# Substitutions in a nanobody against a DUF86 domain-containing protein

The nanobody covered a largely helical surface of a DUF86 domain-containing protein from Pseudanabaena sp. ABRG5-3. This surface comprised a helical stretch of acidic, basic and nonpolar residues, the loop after it and part of the next helix. All structures and binding effects described here were predicted by computation, and none was measured.

Target sequence: MLTWKQMLQRQEQAQRFLVIGEVEVAFWYLWGILEAAMRRQAMQVTITIERFPANSLINHLYSQGELSIEHFDQVRVIQTIRDRLIHGYQLPNLEEPTKHLQVLINELIAMWKI

Starting nanobody sequence: QVQLVESGGGSVQAGGSLRLSCAASGSISRFKTIAWFRQAPGKGREGVAVISSSTKYADAVKGRFTISQDNAKNTLYLQMNSLKPEDTAMYYCAARFYVLSWPVSELLPFMSYWGQGTQVTVSS

Residues are numbered sequentially along each chain, without an antibody numbering scheme. Each variant was made from and compared with the parent sequence, meaning the best design up to that point.

## 1. W102R

W102R, in CDR3, was predicted to bind far more weakly. The tryptophan had lain against target I81, L91, P92 and N93, whereas the arginine variant could not be placed reliably. A flexible, charged side chain probably suited this mostly nonpolar patch poorly, and W102 was retained.

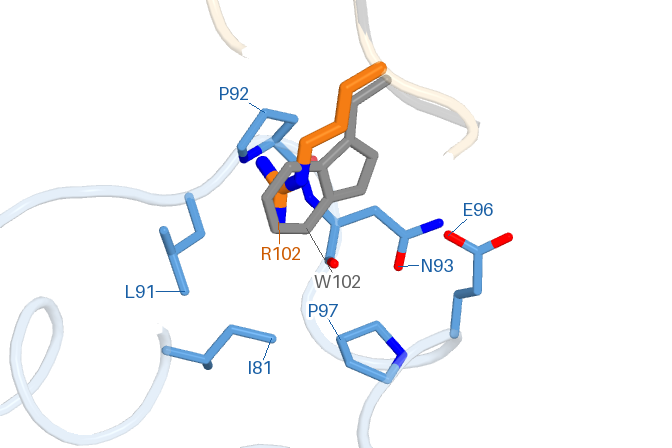
W102R overlaid on the parent's pose near target I81, L91, P92 and N93, with the old side chain gray, the new one orange and target residues blue. These views use one predicted model apiece and draw its polar contacts as dashes; only those that persist from model to model count as bonds in the text.

## 2. E106F

Predicted affinity was much lower with E106F, in CDR3, and the substitution was discarded. The glutamate had rested on target P92. Although aromatic rings often stack well on proline, this variant gave no dependable binding pose, leaving the cause unclear.

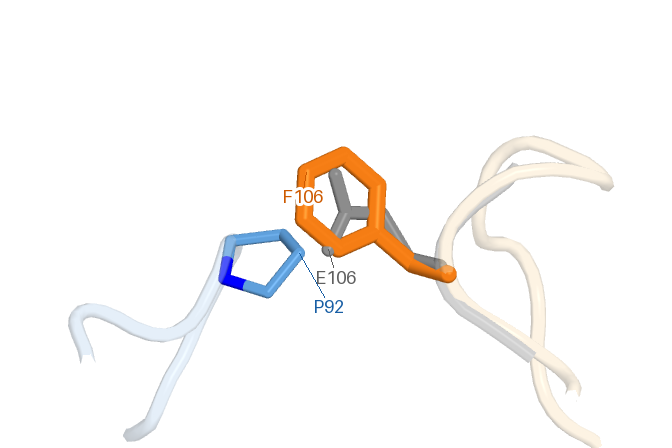
E106F overlaid on the parent's pose beside target P92.

## 3. W102L

The CDR3 substitution W102L was predicted to be very harmful. Leucine preserved nonpolar character, yet the variant's position on the target was uncertain. Together with W102R, this suggested that the patch around target I81 and L91 required the broad indole ring, beyond hydrophobicity alone. Tryptophan again stayed.

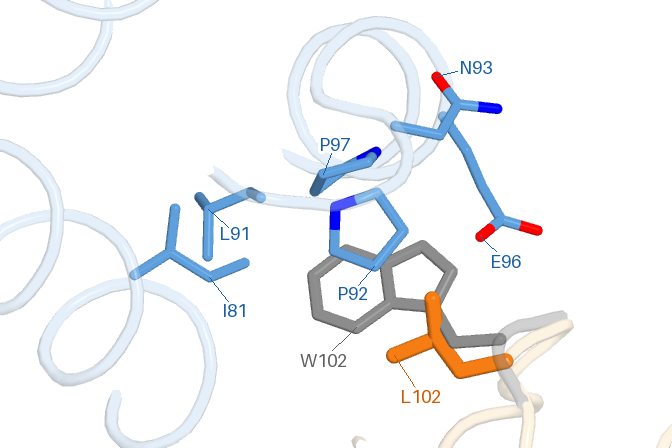
W102L overlaid on the parent's pose near target I81, L91, P92 and N93.

## 4. F110M

F110M, in CDR3, was predicted to be harmless but offered no gain, so it was not adopted. Methionine kept the phenylalanine's contacts with target T80 and I81, while both it and binder P109 lost touch with target R84. A flexible nonpolar chain apparently sufficed here.

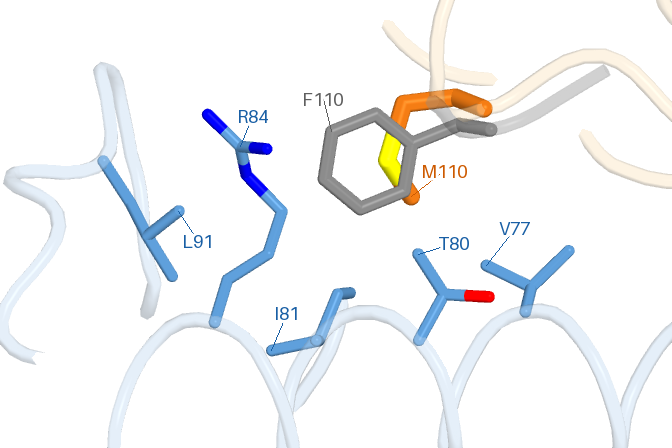
F110M with target T80, I81 and R84.

## 5. V104I

V104I, in CDR3, was predicted to boost binding and entered the parent sequence. Neither valine nor isoleucine touched the target consistently, so the contacts did not explain the gain. The extra carbon may have improved packing within the nanobody loop.

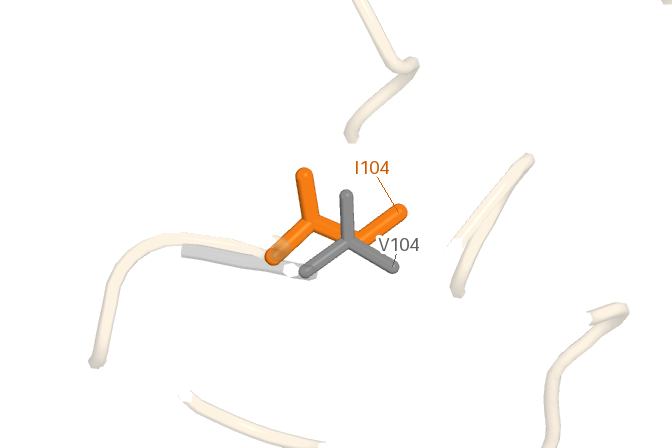
V104I, with no target residue near enough to be drawn.

## 6. Y98M

The Y98M variant, altered in CDR3, was predicted to bind more tightly and became the parent sequence. Tyrosine had contacted target Q74, V77 and H100, hydrogen bonding to the histidine. Methionine gave up that bond but kept the packing and also reached target I78. Backbone hydrogen bonds appeared from binder F97 to target Q74 and from binder V99 to target H100. The slimmer chain probably fitted between the helices better, letting the loop settle against them.

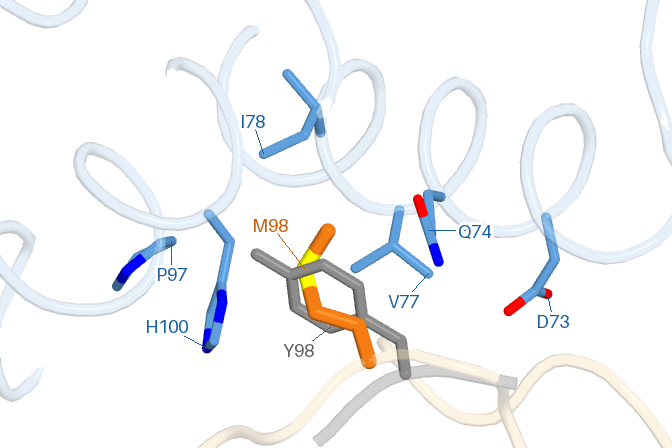
Y98M with target Q74, V77, I78 and H100.

## 7. P109E

Predicted affinity was essentially unchanged by P109E, in CDR3. Glutamate touched target R84, as proline had, and added a salt bridge to it. The cost of desolvating the charges or loosening the loop may have offset that attraction. Proline was kept.

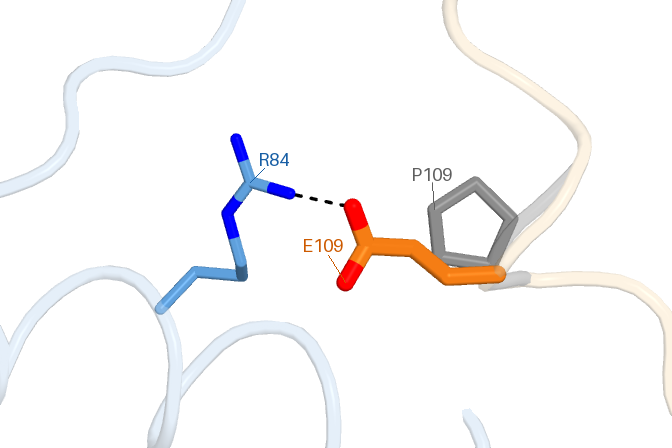
P109E beside target R84.

## 8. V99L

V99L, in CDR3, was predicted to be neutral and was not carried forward. Both residues bonded to target H100 through the backbone, which plausibly made the side chain less important. Nearby, binder M98 gained a backbone hydrogen bond to target D73, while binder F97 lost its bond to target Q74.

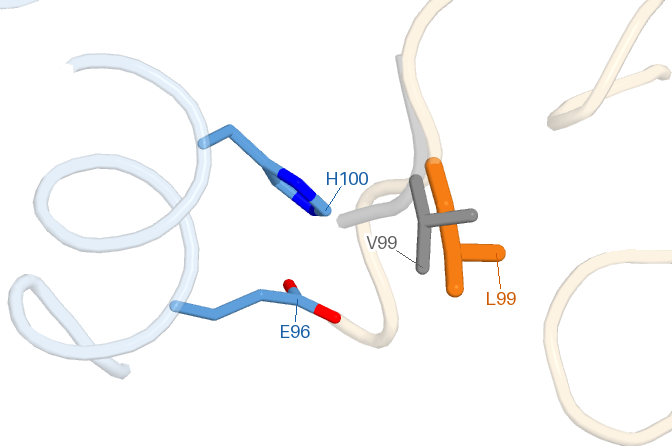
V99L with target E96 and H100.

## 9. F110M

Tried again in the parent carrying V104I and Y98M, F110M left predicted affinity about the same. Methionine once more covered target T80 and I81 without the ring's contact with target R84, suggesting that this contact was dispensable. Phenylalanine remained.

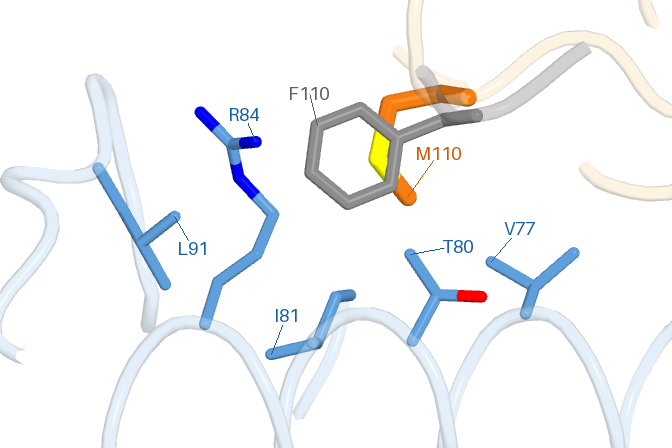
F110M with target V77, T80, I81 and R84.

## 10. R96M

R96M, at the base of CDR3, was predicted to be helpful and joined the parent sequence. Arginine had only grazed target D73 and V77, whereas methionine packed against the valine. Binder F110, through its backbone, and binder S112 also gained hydrogen bonds to target R76. Replacing a poorly paired charge with a nonpolar chain probably improved the fit against this helix.

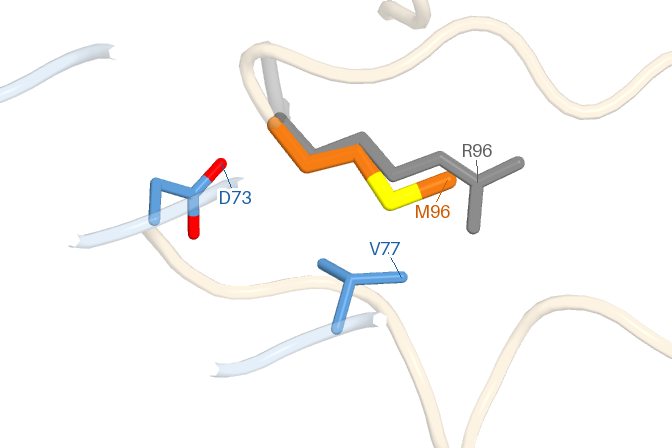
R96M with target D73 and V77.

## 11. F110Q

With F110Q, in CDR3, predicted binding barely changed, and the parent was retained. Phenylalanine had touched target V77, T80, I81 and R84, with a backbone hydrogen bond to target R76. Glutamine still packed against T80 and I81 but hydrogen bonded instead to R84 and the V77 backbone. Binder E106 gained a salt bridge and a backbone hydrogen bond to R84, while binder F97 lost target I69 and binder S112 lost R76. The gains and losses appeared to balance.

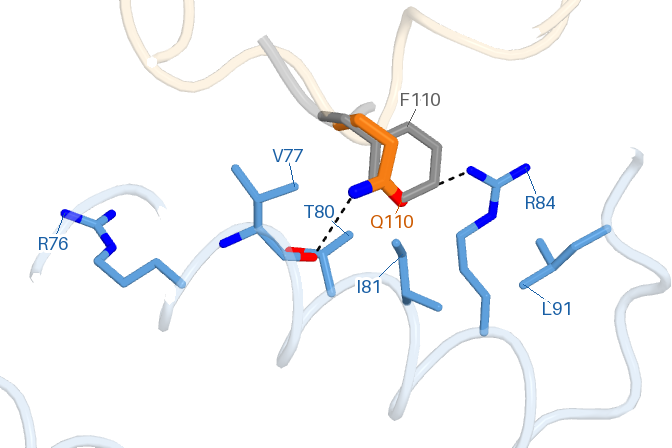
F110Q with target R76, V77, T80, I81 and R84.

## 12. L100N

L100N, in CDR3, was predicted to diminish binding sharply and was rejected. Leucine had packed against target P97, but asparagine merely brushed target E96. The backbone hydrogen bonds from binder V99 to target H100 and from binder F110 to target R76 also disappeared. Leucine's nonpolar bulk probably helped seat the whole loop, a role the small amide could not fill.

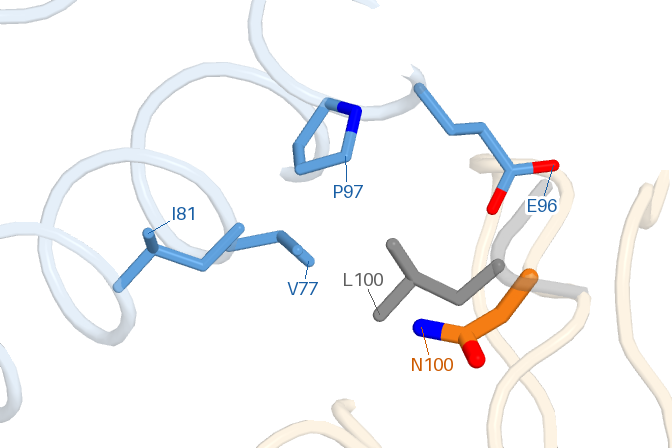
L100N with target V77, I81, E96 and P97.

## 13. R30Y

Predicted affinity was lower for R30Y, in CDR1, so arginine stayed. Its salt bridge with target E70 gave way to a tyrosine with no persistent contact. Binder F97 also lost target I69, and binder F110 lost its bond to target R76. The charge pair likely secured this edge of the interface.

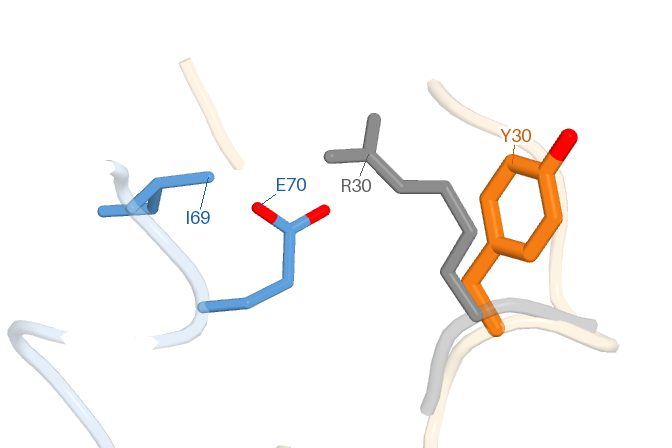
R30Y with target I69 and E70.

## 14. F97K

The CDR3 variant F97K was predicted to bind about as tightly as the parent and was not adopted. Like phenylalanine, lysine lay along target I69, E70 and D73 and made backbone hydrogen bonds to target D73 and Q74. Its added salt bridge with E70 may only have compensated for losing the ring's broader surface.

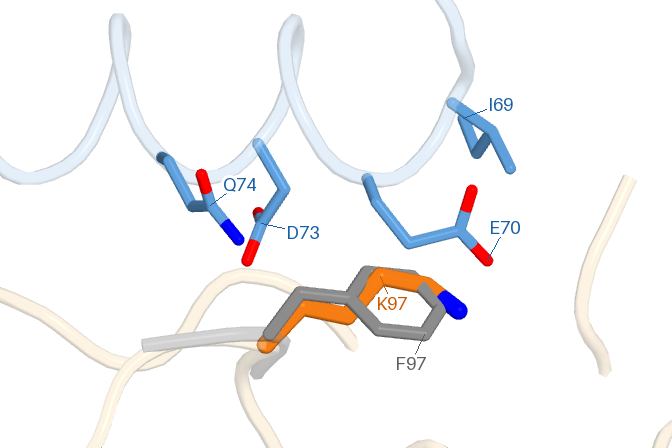
F97K with target I69, E70, D73 and Q74.

## 15. Y113V

Y113V, at the end of CDR3, was predicted to be harmful and was dropped. Tyrosine had leaned on target D73, which valine was apparently too short to reach. Contacts from binder M96, P109 and F110 to target V77, R84 and R76, respectively, were also lost, suggesting that the ring helped position the loop.

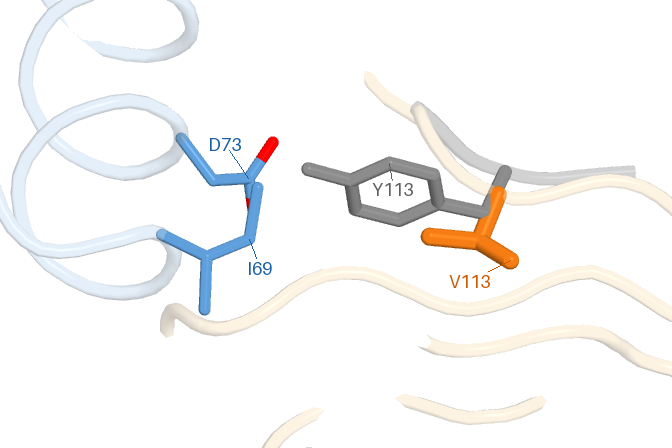
Y113V with target I69 and D73.

## 16. S112K

The S112K variant, altered in CDR3, was predicted to bind more weakly, and serine was kept. The small hydroxyl group had hydrogen bonded to target D73 and R76. Lysine instead lay against target R76 and V77 and bonded to target T80, while binder F97 lost target I69 and binder F110 lost its bond to R76. A long, positive side chain beside that arginine was probably unfavorable.

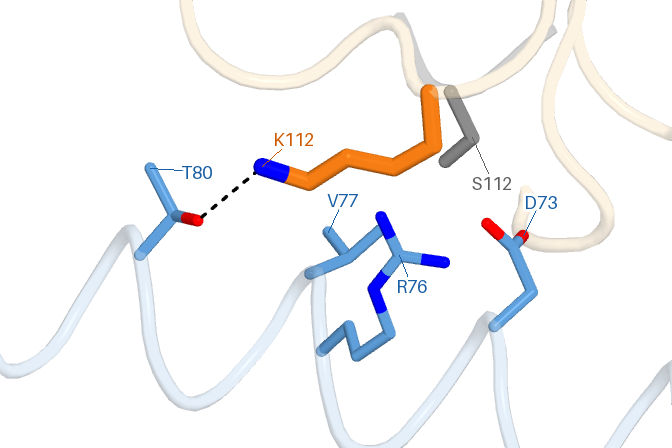
S112K with target D73, R76, V77 and T80.

## 17. S101P

S101P, in CDR3, was predicted to diminish binding and was not retained. Serine had hydrogen bonded to target E96 through both its side chain and its backbone. Proline, with neither a hydroxyl nor a backbone NH, only rested against the glutamate. Binder M96, M98 and V99 also lost contacts with target V77, Q74 and H100, respectively, consistent with a shifted loop.

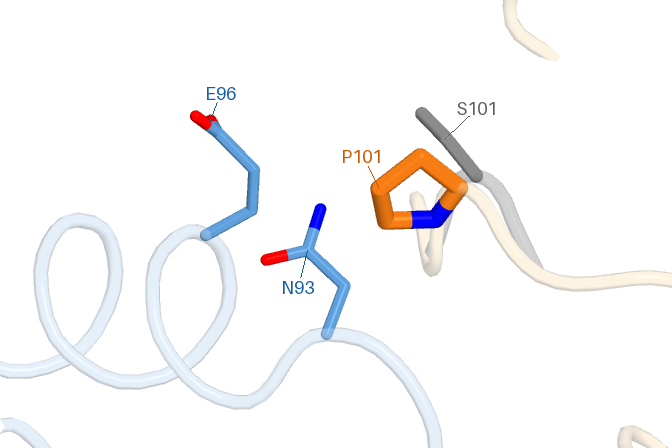
S101P with target N93 and E96.

## Best design and preferences of the target

The best design combined R96M, Y98M and V104I. It was predicted to bind far more tightly than the starting nanobody, with a confidently modelled interface.

Best sequence: QVQLVESGGGSVQAGGSLRLSCAASGSISRFKTIAWFRQAPGKGREGVAVISSSTKYADAVKGRFTISQDNAKNTLYLQMNSLKPEDTAMYYCAAMFMVLSWPISELLPFMSYWGQGTQVTVSS

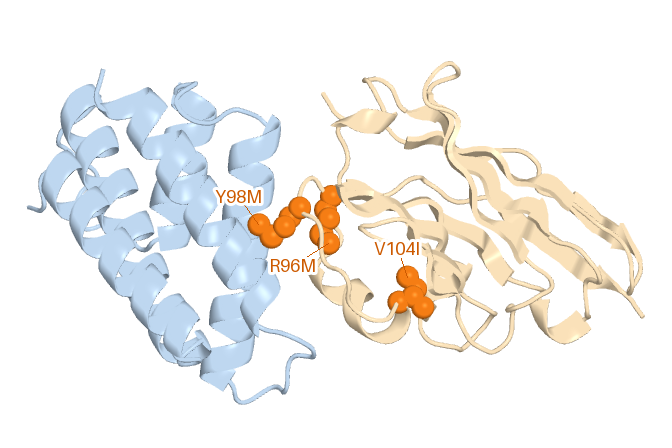
The final complex, with the target pale blue, the nanobody pale orange and the side chains of R96M, Y98M and V104I as orange spheres.

The predictions favored a CDR3 that laid nonpolar side chains across the target's helices and loop. Methionines at binder positions 96 and 98 suited target V77, with M98 also reaching target I78. Binder L100 covered target P97, and the large ring of binder W102 spanned target I81 and the L91–N93 loop. Isoleucine was preferred to valine at binder position 104, despite making no lasting target contact.

Around this core, the predictions favored specific partners for the target's charges: binder R30 for E70, binder S101 for E96, binder S112 for D73 and R76, and the ring of binder Y113 against D73. Binder positions 97, 99, 109 and 110 tolerated the alternatives tried, but new salt bridges to target E70 or R84 brought no clear predicted gain.

The predictions argued against replacing binder W102 with arginine or leucine, placing a small polar residue at 100, or putting phenylalanine at 106. Less severely, they disfavored removing the charge at binder position 30, introducing proline at 101 or lysine at 112, and shortening the side chain at 113.